# Designing a minibinder for a CsbD family protein

The target is a CsbD family protein from Gammaproteobacteria.

Target sequence: MNKDQMLGRSERFKARLKQEWGRLTDDEVVEAEGNMDELAARIREKYGDSQEKIAAKINQLMDEVRNEEDS

Starting binder sequence: SPEVERFVEYNKRKIRRVFELLRERGLDDPATLEEVIRELIEPMEAQVRALYAAAPDEAARAEIRQRGNYLEMSIFFFILVVDLEAARRAAAQ

Structure prediction before any mutation:
Amino acid sequence: MNKDQMLGRSERFKARLKQEWGRLTDDEVVEAEGNMDELAARIREKYGDSQEKIAAKINQLMDEVRNEEDS
Amino acid sequence: SPEVERFVEYNKRKIRRVFELLRERGLDDPATLEEVIRELIEPMEAQVRALYAAAPDEAARAEIRQRGNYLEMSIFFFILVVDLEAARRAAAQ
Repeated sequence: MNKDQMLGRSERFKARLKQEWGRLTDDEVVEAEGNMDELAARIREKYGDSQEKIAAKINQLMDEVRNEEDS
Repeated sequence: SPEVERFVEYNKRKIRRVFELLRERGLDDPATLEEVIRELIEPMEAQVRALYAAAPDEAARAEIRQRGNYLEMSIFFFILVVDLEAARRAAAQ
């Protein structure tokens, strides 16, 4: 993966995150400070999703981000 | 599996340490993103390929894919956080 691909995936990831967990604010995302466990805790608090459900959505999200770049 | 857990734990620690340093540098410097690719992403992708090739069955491959996706998401999440912080600092001035 090169720099342009990484930036494109980052922007796709941001868009997909807002689509899937749109009630998370940019401030809440920043406050999690890149800690996926903290982000997951905030998602559980707002949506009630289990850790298994969050993990499944992460897999779907990442597959979609990769497939769009590969296409 | 013990191999997959070791892979996950190693990469979680490495991701955090590298991004703590990169938060100090910012992502404005083009070399910062190249460092993330060389130090985090490329080695992690190589580990995933090796684990996938050695996997005994489809359940093991699915676990590797799930755990690798989680780690990759955390990398993009870190990049997003650093980028948003930089944008907010610029807008505040």

Every structure here is a prediction, and every change in binding is computed from those structures rather than measured.

## The middle of binder helix 3

Round 1 makes the replacement F78->Q in the binder's third helix, where the phenylalanine rests against target G34. The change is predicted to stabilize the complex, and this variant becomes the current lead. Glutamine touches the same loop residue, so the contacts do not explain the gain. Since glycine offers a ring little to cover, a polar side chain may simply suit the spot better.

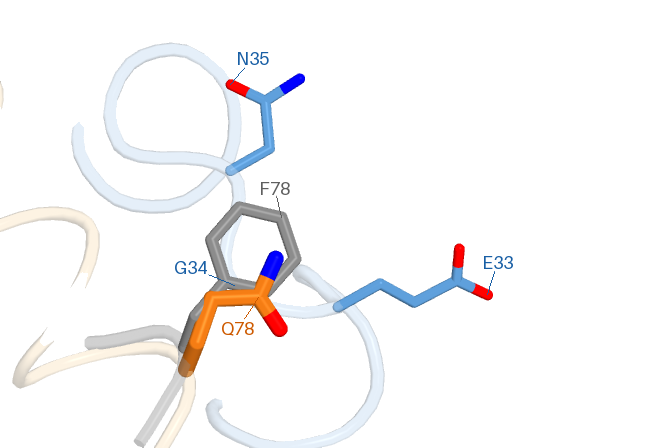
F78->Q, with the old side chain in gray, the new one in orange, and target E33, G34 and N35 in blue. Here and below, any dashes link polar atoms that lie close in one sampled model; only those that persist from model to model count as bonds in the text.

Round 2 moves next door with F77->L. This phenylalanine contacts target F13, V29, A32, G34, N35, M36 and L39. Leucine is predicted to stabilize the complex and is carried forward. It keeps only target G34, M36 and L39, while binder I37 picks up target M1. The smaller hydrophobic group may let the helix seat more comfortably: touching more residues need not mean fitting better.

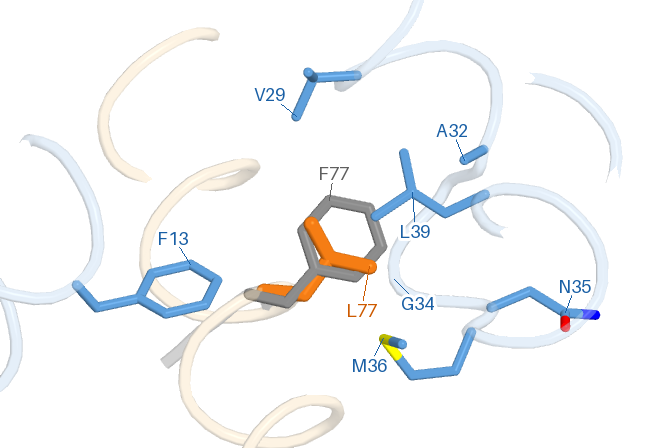
F77->L among target F13, V29, A32, G34, N35, M36 and L39.

Round 3 tries L77->Q, exchanging the leucine that lies against target G34, M36 and L39. The prediction is a strongly destabilized complex, so leucine stays. Glutamine touches target F13, G34 and M36 and hydrogen-bonds to the backbone of V29 and G34, but binder F76 loses target M6 and binder L80 loses target F13. The new bonds probably fail to repay the cost of removing an amide from water in such greasy surroundings.

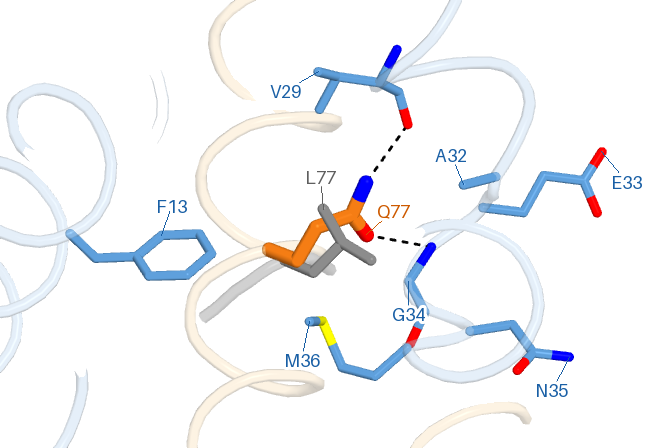
L77->Q with target F13, V29 and the stretch from A32 to M36.

Round 4 introduces M73->W one turn earlier, where methionine sits among target F13, M36, I58 and M62. Predicted stability is about the same, and the current lead keeps methionine. Tryptophan retains those partners, adds target L61 and hydrogen-bonds to the backbone of target I58. Elsewhere, binder F19 reaches target E33 and G34, binder Y70 bonds to target Q51, and binder I37 loses target M1. The cost of accommodating so bulky a ring may cancel the additions.

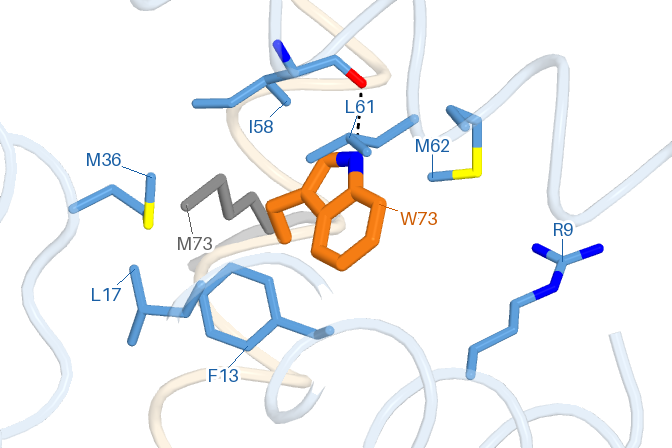
M73->W with target R9, F13, L17, M36, I58, L61 and M62.

## Binder helix 2 and the target's N-terminus

Round 5 tests I37->M in the second helix, where isoleucine meets target M1, N2 and M6. It is predicted to destabilize the complex and is dropped. Methionine trades target M1 for K3, and target M6 gains binder L33 and V36 as neighbours while losing binder F76. A longer, more flexible side chain may fit this end of the target less well.

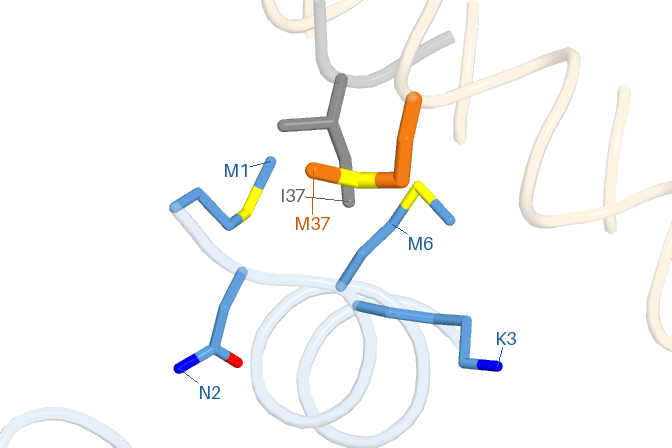
I37->M beside target M1, N2, K3 and M6.

## Along binder helix 3

Round 6 makes the replacement M73->F, again at the methionine touching target F13, M36, I58 and M62. Phenylalanine is predicted to stabilize the complex and joins the current lead. It keeps those contacts and extends to target L17, W21, L39 and L61. Binder N69 gains a bond to the backbone of target N59, and binder S74 meets target M36. Meanwhile, binder K12 and Y70 lose their polar links to target D37, and binder I37 loses target M1. A rigid, nonpolar ring of this size seems to fill the hydrophobic pocket well enough to outweigh those losses.

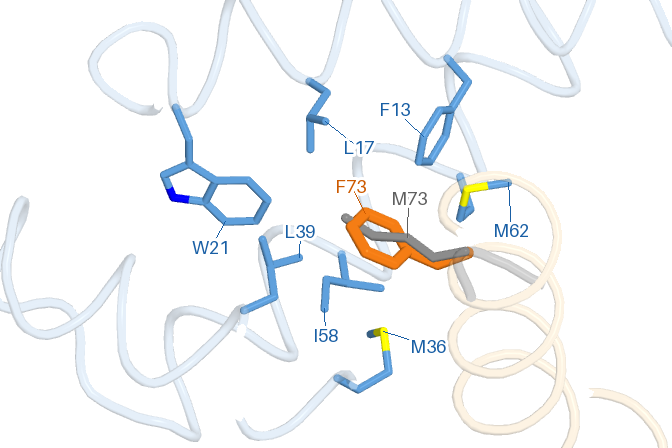
M73->F among target F13, L17, W21, M36, L39, I58 and M62.

Round 7 tries D83->V farther along the helix, at an aspartate with no lasting target contact. The complex is predicted to be about as stable as before, and aspartate stays. Valine finds no partner either. A close approach between the positive charges of binder R65 and target R66 disappears, without evident benefit.

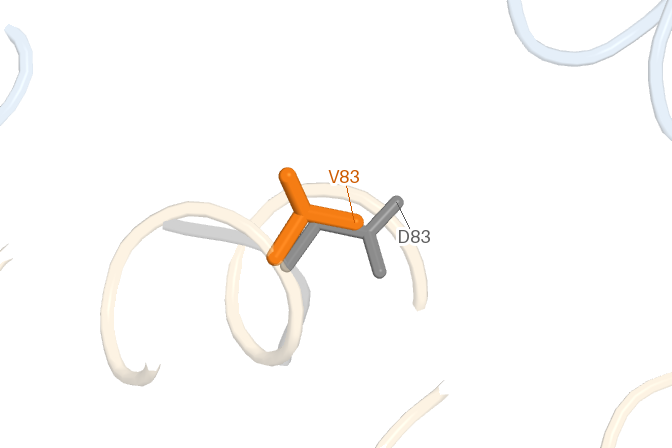
D83->V, with no target residue near enough to draw.

## The pocket and its flanks on binder helices 2 and 3

Round 8 combines I37->S, R65->M and S74->Y. In the current lead, binder I37 touches target M6. On helix 3, binder R65 forms a salt bridge with target D63 while lying near target R66, and binder S74 touches target M36. Together the replacements are predicted to stabilize the complex, and all three are carried forward.

Binder S37 contacts target M1 and M6 and hydrogen-bonds to the M1 backbone, binder M65 only grazes target N59, and binder Y74 stays on target M36. Binder E34 now meets target N2 and bonds to the backbone of target K3, while binder L33 shifts from target K3 to M6. Binder F76 and V81 lose target M62 and V29, respectively. A closer fit at the target's N-terminus or relief of charge repulsion could each help, but no single replacement can be credited.

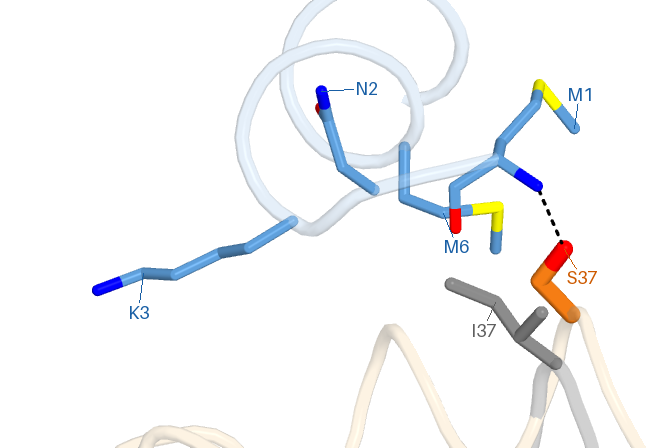
I37->S beside target M1, N2, K3 and M6.

Round 9 tests F73->S on the ring surrounded by target F13, L17, W21, M36, L39, I58, L61 and M62. Serine is predicted to destabilize the complex, so phenylalanine remains. The new residue hydrogen-bonds to target N59 and touches only M62 of the pocket. Among other shifts, binder Q66 loses its contact with target N59, and binder N69 loses a hydrogen bond to it. Leaving the pocket largely empty is the likely cost.

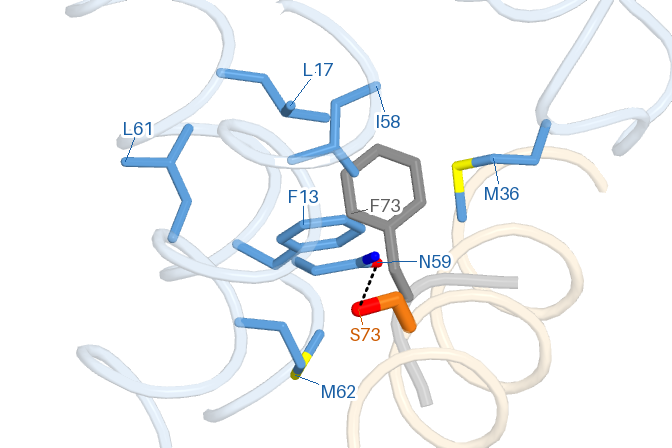
F73->S with target F13, L17, M36, I58, N59, L61 and M62.

## The C-terminal part of binder helix 3

Round 10 introduces L84->N, where leucine lies across target D26, V29 and V30. The replacement is predicted to destabilize the complex and is not kept. Asparagine holds on to target V30 alone, although binder N69 adds a contact with target N59. A polar amide is probably a poor substitute for leucine against the target's valines.

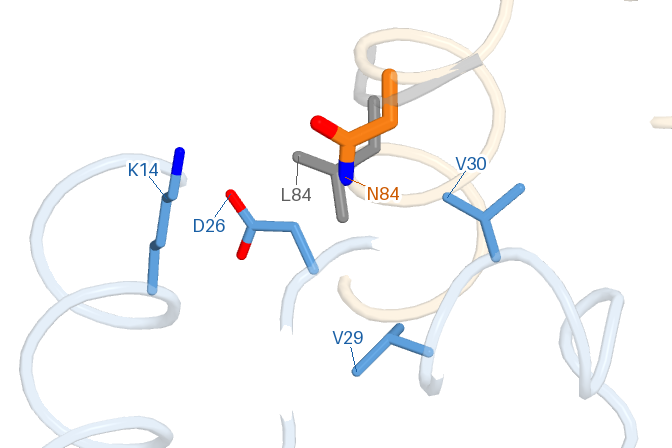
L84->N near target K14, D26, V29 and V30.

Round 11 tries L84->R on the same leucine, with its contacts to target D26, V29 and V30. A large destabilization is predicted, and leucine again stays. Arginine touches target V30 and forms a salt bridge with target D27, but gives up D26 and V29. Far away, binder L33 loses target L7 and binder E34 loses links to target N2 and K3, while binder D28 and L33 engage that lysine. The salt bridge apparently cannot make up for lost hydrophobic contact and a shift in how the binder sits.

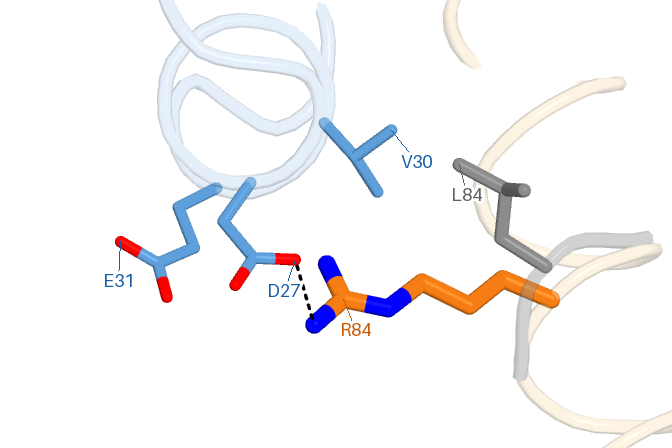
L84->R near target D27, V30 and E31, with the old binder superimposed on the new pose.

## The pocket and its polar rim

Round 12 combines E45->Q, N69->G and F73->M. Binder E45, on helix 2, just brushes target R9. Binder N69, on helix 3, hydrogen-bonds to target N59, D63 and R66 and touches M62, while binder F73 fills the hydrophobic pocket. This set is predicted to destabilize the complex greatly, and none of it is retained.

Neither Q45 nor G69 of the binder keeps a consistent partner, and binder M73 reaches only target M62 and V65. Binder E34 also lets go of target N2 and K3, though binder L33 and F76 find new contacts. Methionine's disadvantage agrees with round 6, and glycine both removes side-chain hydrogen bonds and tends to weaken helices. These effects may add up, but their shares cannot be separated.

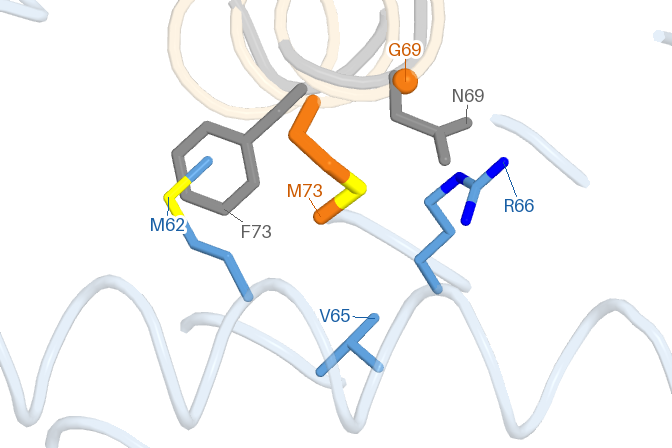
F73->M and N69->G near target M62, V65 and R66, with the old binder superimposed on the new pose.

## The edges of the interface

Round 13 makes the replacement E39->Q on helix 2, at a glutamate that does not consistently reach the target. Predicted stability is essentially unchanged, and the current lead stands. Glutamine is similarly unengaged, which suggests that this charge matters little to the interface.

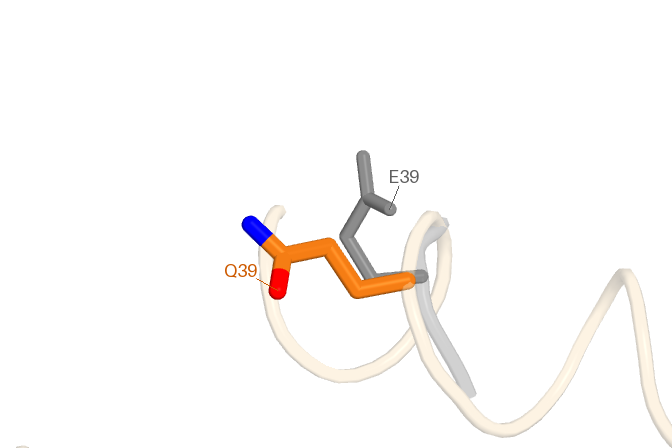
E39->Q, with no target residue close enough to appear.

Round 14 tests G68->L on helix 3, where glycine has no regular target partner. The change is predicted to be neutral for the complex, so glycine stays. Leucine skims target R66, and binder N69 and F76 gain contacts with target N59 and M62, respectively. Binder E72, however, loses target M62 and its salt bridge to target R9. The gains and losses may offset one another.

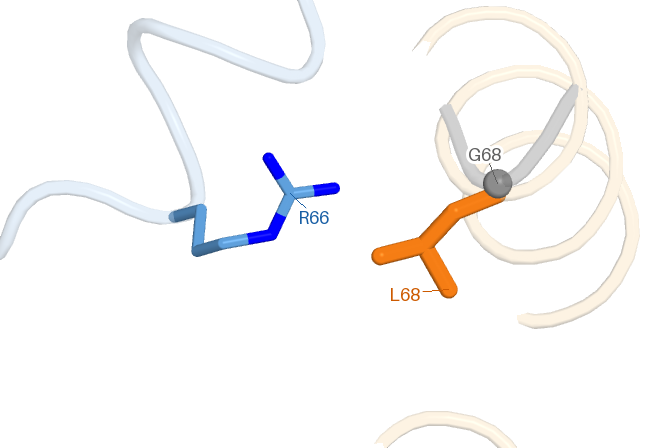
G68->L beside target R66.

## The aromatic residues facing target M36

Round 15 tries Y74->F, removing the hydroxyl from the binder tyrosine that leans on target M36. It is predicted to neither stabilize nor destabilize the complex appreciably, and tyrosine is retained. Phenylalanine makes the same contact, so the hydroxyl appears to contribute little.

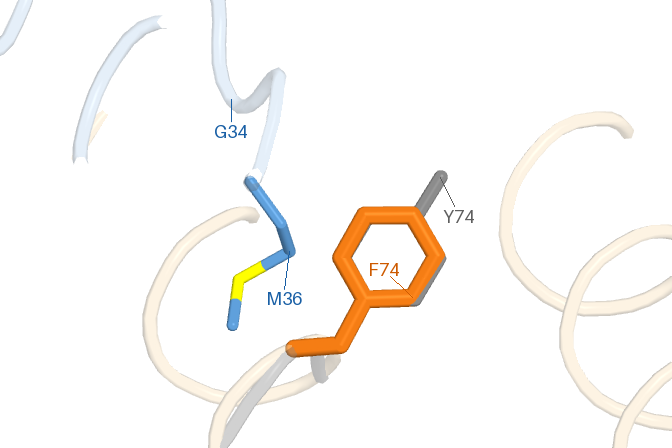
Y74->F beside target G34 and M36.

Round 16 introduces F73->Y, adding a hydroxyl to the ring that contacts target F13, L17, W21, M36, L39, I58, L61 and M62. Tyrosine is predicted to destabilize the complex, and the current lead keeps phenylalanine. The new ring still touches target F13, M36, I58 and M62 but loses the rest, and binder Q78 parts from target G34. The hydroxyl is probably hard to bury here and keeps the ring from settling fully.

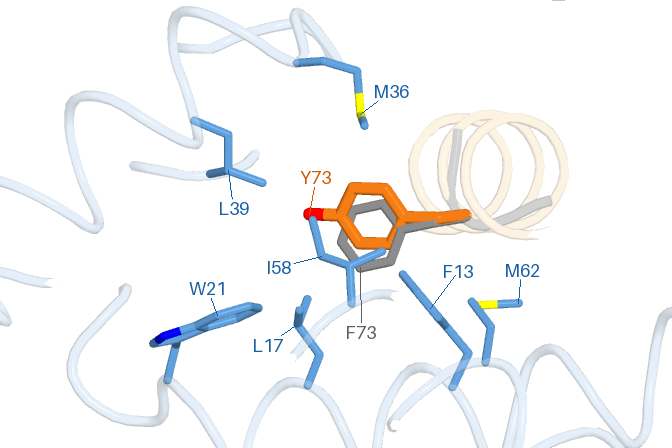
F73->Y among target F13, L17, W21, M36, L39, I58 and M62.

## The whole interface

The best design overall comes from round 8 and carries I37->S, R65->M, M73->F, S74->Y, F77->L and F78->Q. Its complex is predicted to be far more stable than the starting one, and its interface is modelled with confidence.

Final binder sequence: SPEVERFVEYNKRKIRRVFELLRERGLDDPATLEEVSRELIEPMEAQVRALYAAAPDEAARAEIMQRGNYLEFYIFLQILVVDLEAARRAAAQ

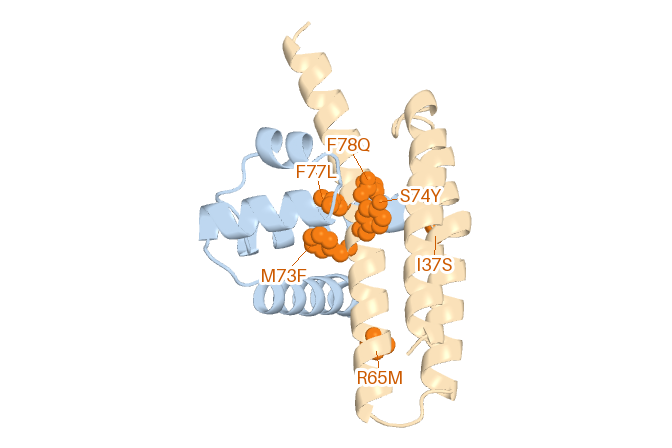
The whole final complex, with the target in pale blue, the binder in pale orange, and side chains that differ from the start as orange spheres.

The predictions favor a hydrophobic stripe of well-fitted side chains along binder helix 3. Position 73 does best with phenylalanine in the pocket around target F13, M36 and M62. Position 77 prefers leucine to phenylalanine or glutamine, and position 84 prefers leucine against target V29 and V30. Binder F76 and L80 complete the stripe, though neither is varied.

Polar contacts border this core. Glutamine is favored over phenylalanine at binder position 78, and in the final model it bonds to the backbone of target G34. Binder N69 bonds to target N59, D63 and R66, while binder E34, S37 and E42 hold the target's N-terminal backbone. Salt bridges join binder E72 to target R9 and R66, and binder R88 to target D27. Apart from Q78, none of these binder residues is tested alone, so their value is less certain.

The predictions argue against serine or tyrosine at binder position 73, glutamine at 77, asparagine or arginine at 84, and methionine at 37. Extra bulk from tryptophan at 73 offers nothing over methionine, and the single replacements tried at 39, 68, 74 and 83 make little difference. Above all, the predictions favor keeping a well-fitted hydrophobic contact over trading it for a new hydrogen bond or salt bridge.